# A minibinder against an HxlR family regulator

A phenylalanine, followed in its loop by a pair of prolines, was the most distinctive residue of this site. It belonged to the target, an HxlR family transcriptional regulator from Amycolatopsis, and the binder was a helical protein of 70 residues. Nobody measured binding here: all the structures and outcomes came from a predictive model.

The target sequence was: MTRPSSQEITAEDAERLRKLHDARQLFGGDWMTAILLALKSGPKHYTELLGMVGTLNHAAAANNWSGRPRVLHASVLTRTLKTMTADRLIIRDQEPGVFPPSVVYSLAPATREALDAMQPLADWVSRHPDIVDQARHRRRDDSDGARRSA

The starting binder was: NSNDDYFFYLSEMLVDIAEEAKSKRLREAAEKLLERMDNIGESEYDSLFKLALKFIRRVLSRGELFDEEQ

The predicted pose of the binder on its target:
Amino acid sequence: MTRPSSQEITAEDAERLRKLHDARQLFGGDWMTAILLALKSGPKHYTELLGMVGTLNHAAAANNWSGRPRVLHASVLTRTLKTMTADRLIIRDQEPGVFPPSVVYSLAPATREALDAMQPLADWVSRHPDIVDQARHRRRDDSDGARRSA
Amino acid sequence: NSNDDYFFYLSEMLVDIAEEAKSKRLREAAEKLLERMDNIGESEYDSLFKLALKFIRRVLSRGELFDEEQ
């Protein structure tokens, strides 16, 4: 019996894993990609974001992995924006001397680059519908089967 | 519009309290108000906004929010 040619983990592989893990931590939130896409066209007020993210979510609903509609609650948007601002992924700009405060959000420049860098992965999904559809279908079936066996 | 900006102001202040207030009781009260704001019908706006503002003012006047000036 012959062993595989190499089982070593390279320093380059370890570094790549660290960077991909970092990206997943930064951008893995449920609504983050939708918020980034909503801000792609320019700065937005909170209520514009609430409406636009809802519209984007509805337009993408056919590819829902859970089979259940998702609703963006205002408190979830507020918390997500707070996190993204604290991570410096977006810029919160408050107009001085106005009450109630007028607040506008925009993409930080580095975040626009990150959004652009996500496109090749979206393109991969488009080129491999059989893999993605089978995986989505299987996961929906596993969820339904679990409910039936109770 | 002023109602939209006011709603956001309240939402943001309540989130700050829910995540950073020293008292667990205050954090939980803020969470309940946020939940009500998530589910609010237009007929309830005035009464809920007044309740939220009163709660926020109490928290701020007593210095019970996380405070950088300490």

The binder's first helix ran from that loop, the target's Phe99, Pro100 and Pro101, past Tyr46 and on to the basic residues Arg92, Lys82 and Arg79. Its second helix met the target's His73, Ser75 and Arg79. Each candidate was built from the baseline, the best design up to that point, and compared with it. Mutations always refer to the binder.

## The proline loop and the basic residues

The first candidate combined S2T, D5E, E12L and E20I. The binder's Ser2 had grazed the target's Pro100 and Asp5 had rested against it, while Glu12 and Glu20 had formed salt bridges with Arg92 and Lys82, respectively. Predicted binding was greatly reduced, and the model found no reliable placement for the binder. Leucine and isoleucine cannot pair with a positive charge, which offered a likely explanation.

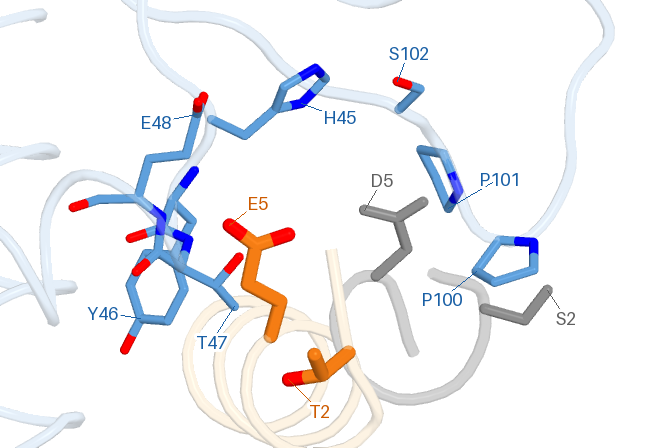
D5E and S2T are laid onto the earlier pose near the target's Thr47 and Pro100, with old side chains in gray, new ones in orange and target residues in blue. In every panel, a dashed line is a polar contact in that particular model; the text counts only contacts that most of the models share.

Next came Y9N, E12K, E20Y and D38E. Besides those same glutamates, this altered the binder's Tyr9, which lay against the target's Phe99 and Pro101, and Asp38, which touched His73 and hydrogen-bonded to the side chain and backbone of Ser75. The predicted effect was strongly negative, again without a dependable pose. A lysine facing Arg92 may have been repelled, though any of the mutations could have contributed.

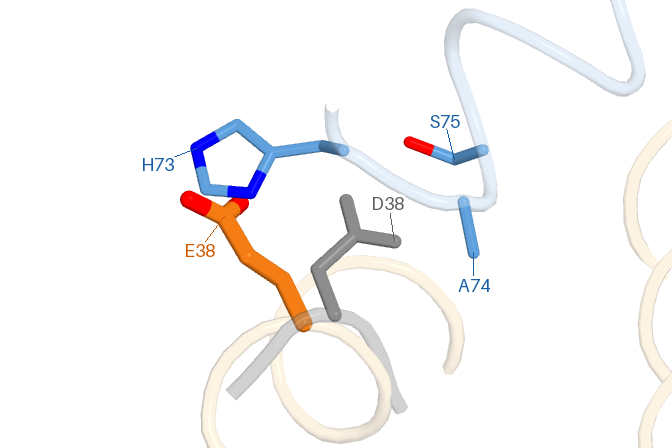
D38E is overlaid on the earlier pose beside the target's His73, Ala74 and Ser75.

Another candidate carried E19D, E20N, E31H and L34M. The binder's Glu19 had bridged the target's Arg79 and Lys82, Glu20 had paired with Lys82 and Glu31 with Arg79, and Leu34 had leaned on Ser75. The modelled interface deteriorated sharply. Met34 kept its contact, but Asp19 reached only Arg79, and Asn20 and His31 merely brushed their former partners. Shortening or neutralizing the acids had probably thinned the charge network too far.

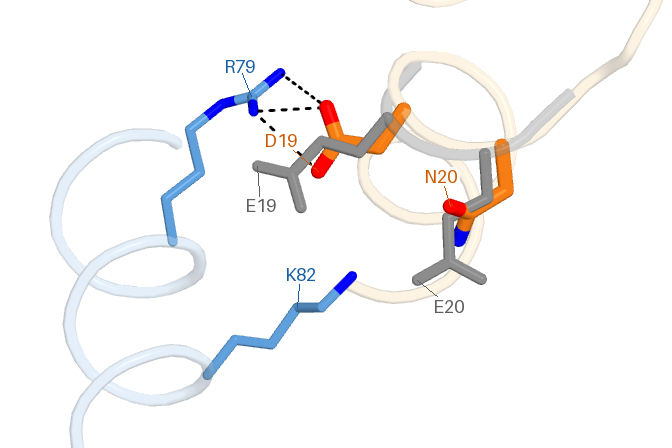
E19D and E20N are shown with the target's Arg79 and Lys82.

F7H and E20D changed the binder's Phe7, which sat against the target's Tyr46 and Ala74, and Glu20, a partner of Lys82. This pair was predicted to be highly deleterious. Asp20 still made the salt bridge, whereas His7 lost Tyr46 and scarcely reached Ala74. Suspicion therefore fell mainly on the smaller, more polar ring at position 7.

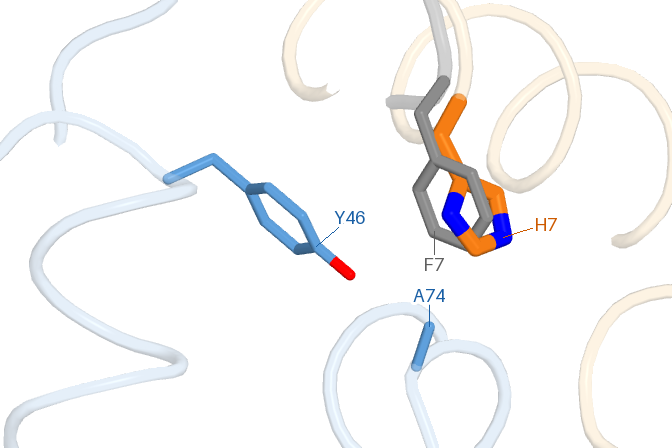
F7H is shown with the target's Tyr46 and Ala74.

E19K and E31K reversed the charges of the binder glutamates that shared the target's Arg79, with Glu19 also reaching Lys82. The candidate was predicted to bind far more weakly, and its position on the target became uncertain. Lysines facing an already positive patch would be expected to turn attraction into repulsion.

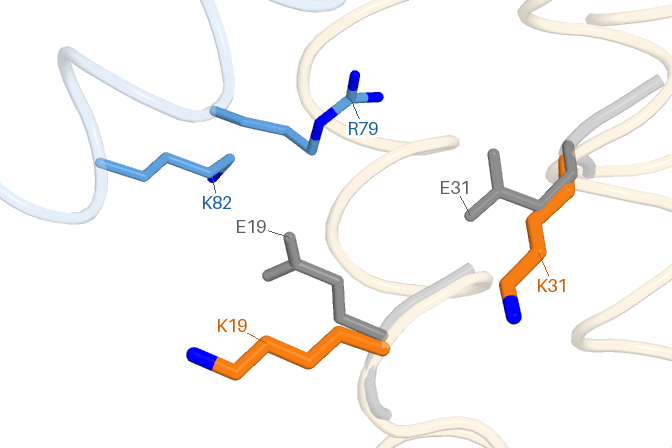
E19K and E31K appear with the target's Arg79 and Lys82.

## Around Arg79 and its neighbours

K22S and A29R altered a binder loop residue and one in the second helix, neither in regular contact with the target. Predicted binding was essentially unchanged. The new serine and arginine also stayed clear of the target, presumably why they mattered so little, and the baseline was kept.

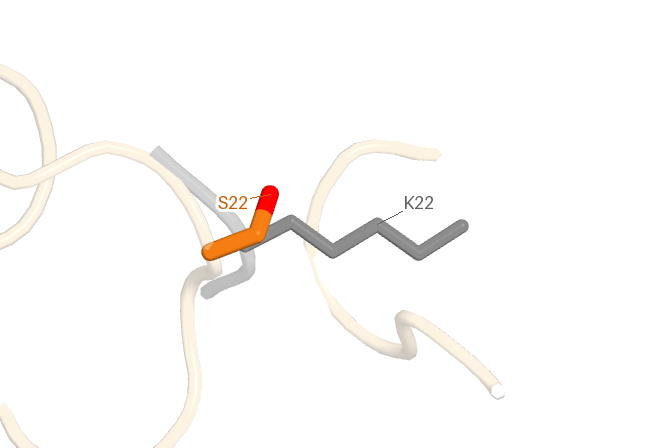
K22S is shown, with no target residue near enough to draw.

E19D then returned alongside D38G. The binder's Glu19 had spanned the target's Arg79 and Lys82, and Asp38 had been hydrogen-bonded to Ser75 beside His73. Here the predicted effect was heavily negative. Asp19 again held only Arg79, and Gly38 kept just a faint contact with His73. Glycine has no side chain to accept hydrogen bonds and tends to loosen a helix, so both ends of this change were plausible costs.

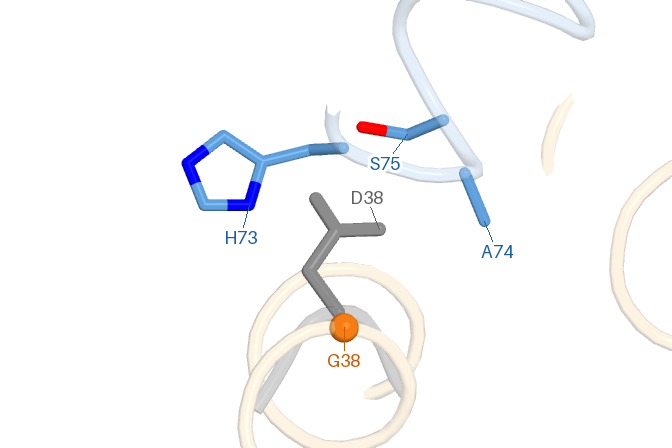
D38G is shown with the target's His73, Ala74 and Ser75.

A18L and E31K both concerned the target's Arg79, which the binder's Ala18 had just touched and Glu31 had engaged in a salt bridge. Predicted binding was severely reduced, leaving no trustworthy pose. Lys31 had now appeared in separate candidates with this result, consistent with repulsion, although crowding by the leucine could not be excluded.

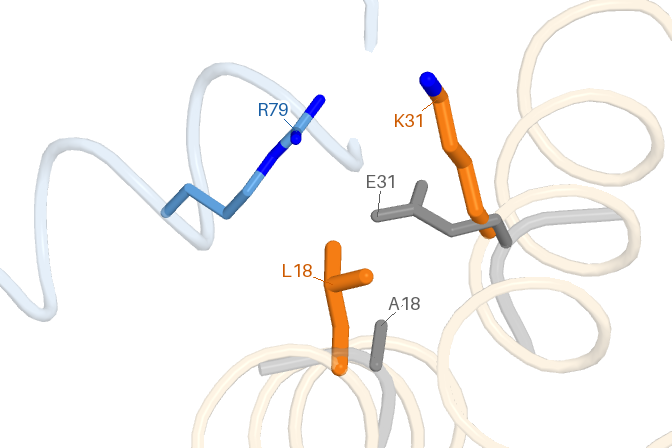
A18L and E31K are drawn with the target's Arg79.

The following candidate combined Y6N, E19K, E31A and D38N. The binder's Tyr6 had covered the target's Phe99 and Pro100, its glutamates had served the Arg79 and Lys82 patch, and Asp38 had held Ser75. The modelled interface deteriorated so far that the binder could not be placed with confidence. Acids had been removed and a lysine added opposite a basic surface, probably a large part of the cause.

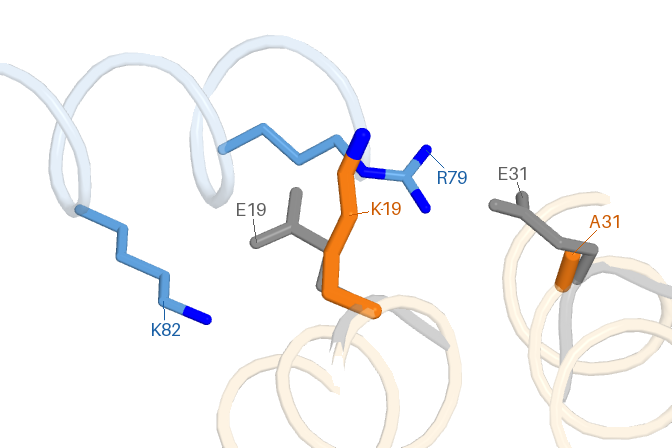
E19K and E31A are superimposed on the earlier pose by the target's Arg79 and Lys82.

## The surface around Tyr46 and Ala74

D4F, F7E, F8Y and V15A all lay along the first helix. The binder's Asp4 had contacted the target's Thr47; Phe7, Tyr46 and Ala74; Phe8, Tyr46, Val103 and Tyr105; and Val15, Thr78 and Arg79. Much weaker binding was predicted, with no settled arrangement of the chains. Putting a charge at position 7 seemed a likely liability, in keeping with the histidine result, but the effects could not be separated.

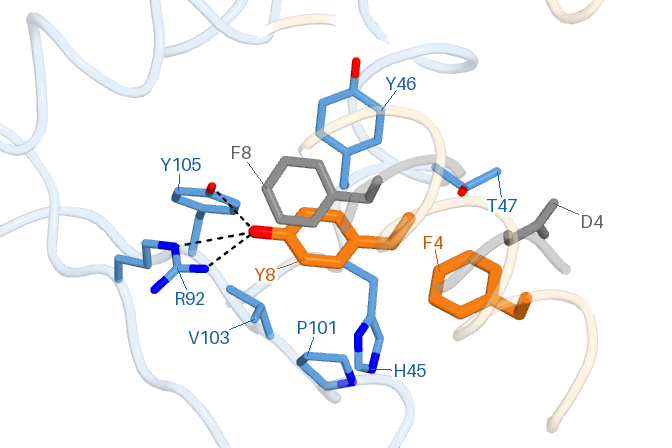
F8Y and D4F are shown among target residues including Tyr46, Thr47, Val103 and Tyr105.

S11D and E12K replaced the binder's Ser11, hydrogen-bonded to the target's Thr78, and Glu12, paired with Arg92. The combination was predicted to be strongly deleterious, and no convincing pose emerged. Aspartate may have brought a charge into a partly buried spot, while lysine would have confronted the arginine with a like charge.

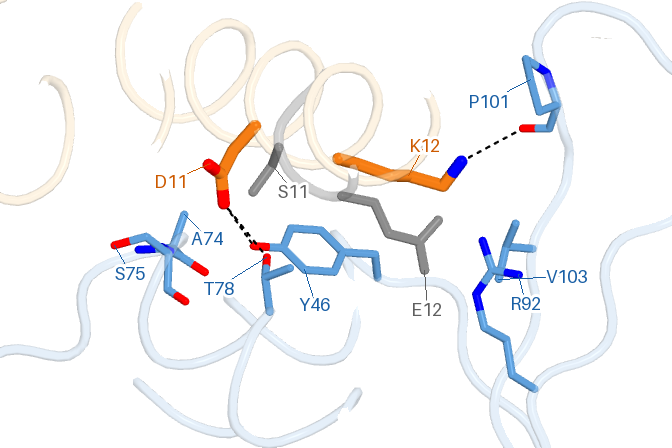
S11D and E12K appear with target residues including Ala74, Thr78 and Arg92.

S11M came together with N39H. The binder's Ser11 had made that hydrogen bond to the target's Thr78, and Asn39 had only skimmed His73. Predicted binding was improved, and this candidate became the baseline. Met11 gave up the hydrogen bond and settled against Ala74 and Ser75, while His39 rested on His73. A long, flexible, nonpolar side chain may have filled space that serine left empty, though the histidine could have shared the credit.

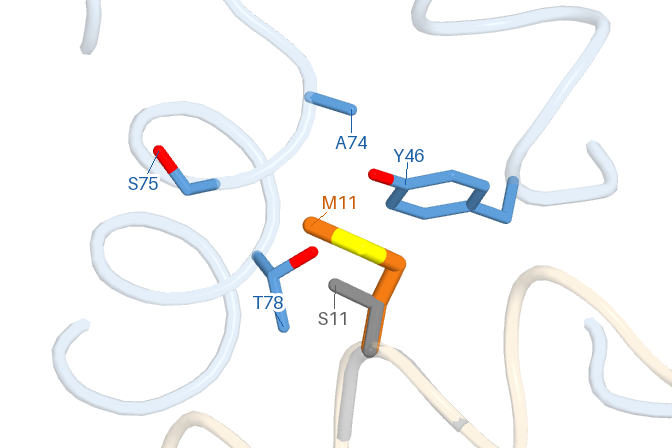
S11M is shown with the target's Tyr46, Ala74, Ser75 and Thr78.

On this baseline, M11L and E12Q changed the binder methionine lying on the target's Ala74 and Ser75 and the glutamate paired with Arg92. The modelled interface deteriorated markedly. Leu11 made only glancing contacts with Tyr46, Ala74 and Thr78, and Gln12 offered Arg92 a hydrogen bond in place of the salt bridge. The binder's Asp4 also lost a hydrogen bond to Thr47, Asp5 left Pro101, and Phe7 left Tyr46. Branched leucine may have fitted poorly enough to shift the helix.

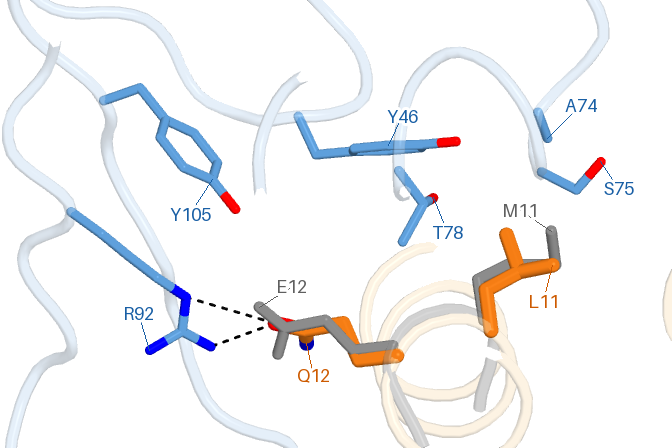
M11L and E12Q are shown with target residues including Tyr46, Ala74, Thr78 and Arg92.

## His73, Ser75 and the flanking contacts

A18I and H39N enlarged the binder alanine that grazed the target's Arg79 and restored asparagine where histidine had rested on His73. The predicted effect was negative. Ile18 still hardly touched Arg79, and Asn39 had no lasting contact. Elsewhere, the Glu19 bridge to Arg79, the Glu20 bridge to Lys82 and the Asp5 contact with Pro101 disappeared. Either the added bulk or the missing histidine might have been responsible.

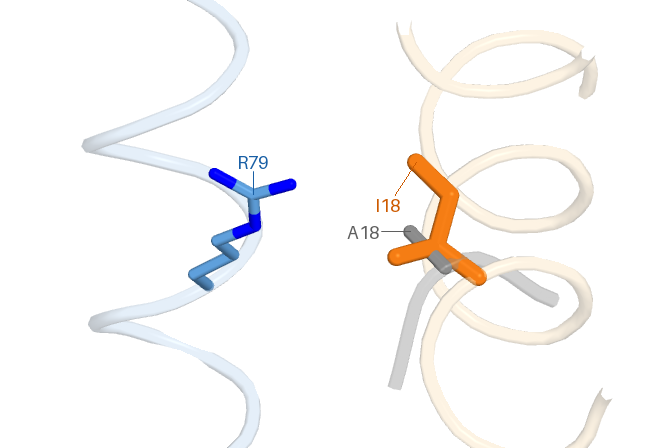
A18I is drawn beside the target's Arg79.

S2H, Y9F, E12W and E19Y placed rings along the first helix. The binder's Ser2 had skimmed the target's Pro100, Tyr9 had lain on Phe99 and Pro101, Glu12 had paired with Arg92, and Glu19 with Arg79 and Lys82. This candidate was predicted to bind more weakly. His2 sat against Pro100, Phe9 kept the loop contacts, Trp12 lay along Lys82 and Arg92, and Tyr19 along Arg79. Val15 gained Lys82, but Phe8 lost Val103 and Glu20 lost its bridge. Aromatic rings can stack on basic side chains, which perhaps partly offset the missing charge pairs.

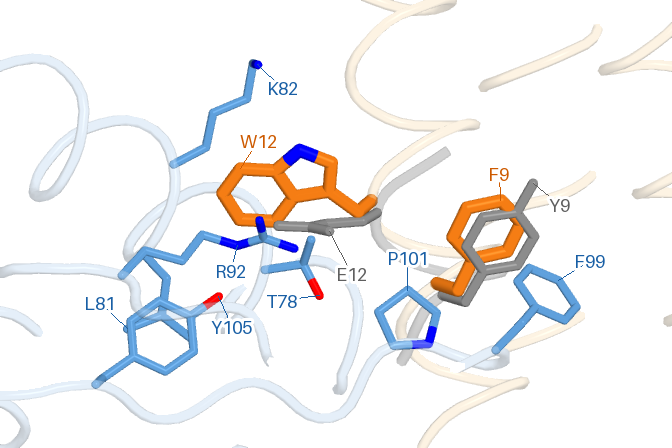
E12W and Y9F appear with target residues including Lys82, Arg92, Phe99 and Pro101.

Y9L and D38A altered the binder's Tyr9, on the target's Phe99 and Pro101, and Asp38, which in this baseline touched His73 and hydrogen-bonded to the Ala74 backbone as well as Ser75. Predicted binding was drastically reduced. Leu9 retained both loop partners, whereas Ala38 kept only His73; the Asp4 bond to Thr47 and the Asp5 contact with Pro101 also went. The likeliest cause was the loss of a carboxylate well suited to the backbone amides at the start of a target helix.

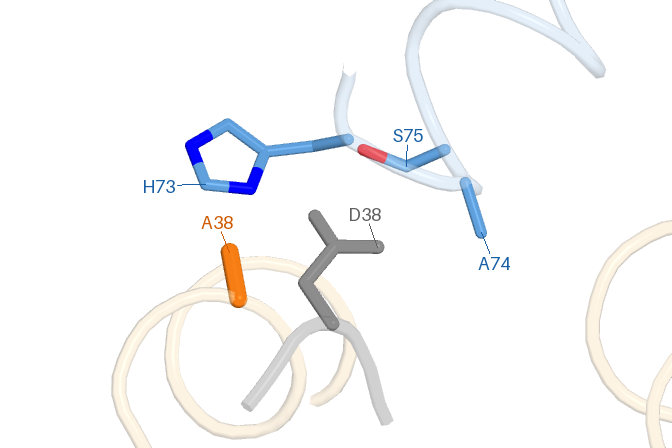
D38A is shown with the target's His73, Ala74 and Ser75.

## From the proline loop to Tyr46

Another candidate combined D5N, Y6M, L65V and E69A. The binder's Asp5 had rested on the target's Pro100 and Pro101, and Tyr6 on Phe99 and Pro100; Leu65 and Glu69 had no regular target partner. The set was predicted to be beneficial and became the new baseline. Asn5 and Met6 kept the same partners, and Val65 and Ala69 remained out of contact, so the contacts did not explain the gain. Uncharged asparagine and pliable methionine may simply have suited the nonpolar loop.

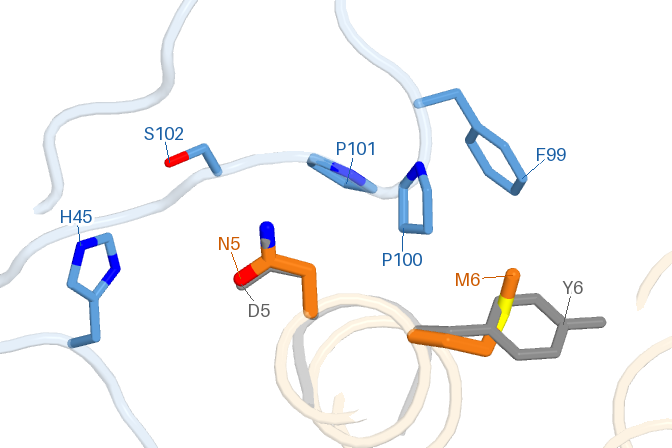
D5N and Y6M are shown by the target's Phe99, Pro100 and Pro101.

F8D, M11A, I40V and L48F followed. The binder's Phe8 had touched the target's Tyr46, Val103 and Tyr105, and Met11 had touched Ala74 and Ser75; Ile40 and Leu48 had no steady partner there. Predicted binding was reduced. Asp8 and Ala11 each contacted only Tyr46, and the other new residues stayed off the target. Asn5 gained Ser102 and Asp38 a hydrogen bond to His73, but Phe7 lost Ala74, and Glu19 and Glu20 lost Lys82. Shrinking the methionine or adding a charge at position 8 may have unsettled the helix.

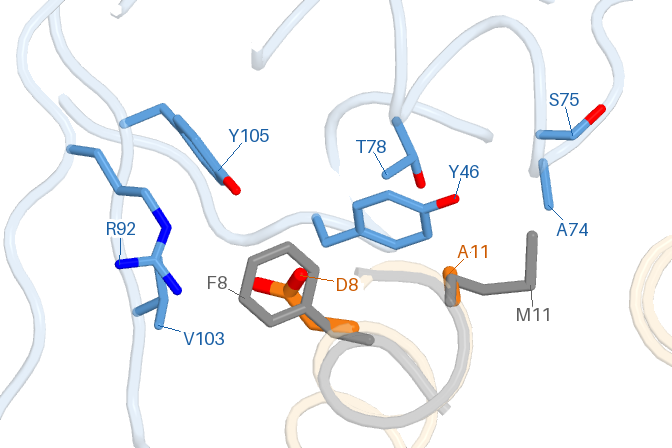
F8D and M11A appear with target residues including Tyr46, Ala74, Val103 and Tyr105.

F8N and R25A replaced that same binder phenylalanine, on the target's Tyr46, Val103 and Tyr105, and an arginine with no consistent contact. The predicted effect was about neutral, so the baseline stood. Asn8 touched only Tyr46 and Ala25 stayed off the target, while Asn5 picked up Ser102 and Glu12 hydrogen-bonded to Tyr105. Those gains may have compensated, suggesting that position 8 did not strictly need a ring.

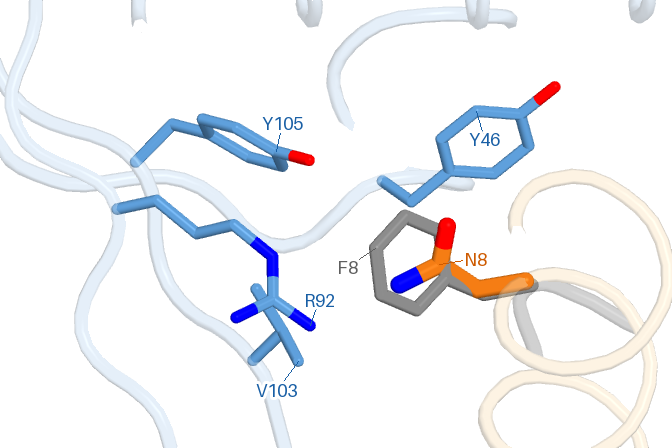
F8N is shown with the target's Tyr46, Arg92, Val103 and Tyr105.

## The interface as a whole

The best design carried D5N, Y6M, S11M, N39H, L65V and E69A. It was predicted to bind far more tightly than the starting binder, with a confidently modelled interface.

Its sequence was: NSNDNMFFYLMEMLVDIAEEAKSKRLREAAEKLLERMDHIGESEYDSLFKLALKFIRRVLSRGEVFDEAQ

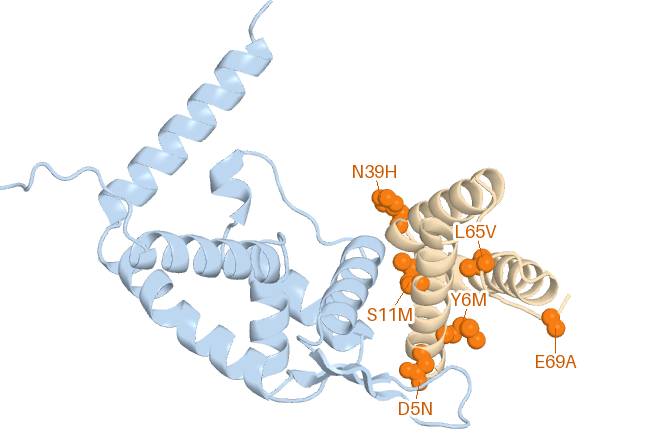
The whole final complex shows the target in pale blue and the binder in pale orange, with side chains that differ from the start as orange spheres.

Because mutations always came in groups, the preferences of individual positions remained inferences. The predictions favored an acidic binder face opposite the target's basic residues: Glu12 for Arg92, Glu19 and Glu31 for Arg79, and Asp16, Glu19 and Glu20 for Lys82, although Asp16 was never varied. They also favored Asp38 for hydrogen bonding to the target's Ala74 and Ser75, as every candidate that replaced it fared far worse.

For packing, the predictions favored the binder's Phe7 against the target's Tyr46 and Ala74, and flexible Met11 against Ala74 and Ser75. The proline loop was best served by uncharged Asn5, Met6 and Tyr9. Binder position 8 tolerated asparagine, and His39 may have helped, though its contact with His73 was not a steady feature of the final model.

The changes to avoid, on these predictions, were lysines at binder positions 12, 19 and 31, shortened or neutralized acids opposite the basic patch, polar residues at position 7, and any replacement of Asp38.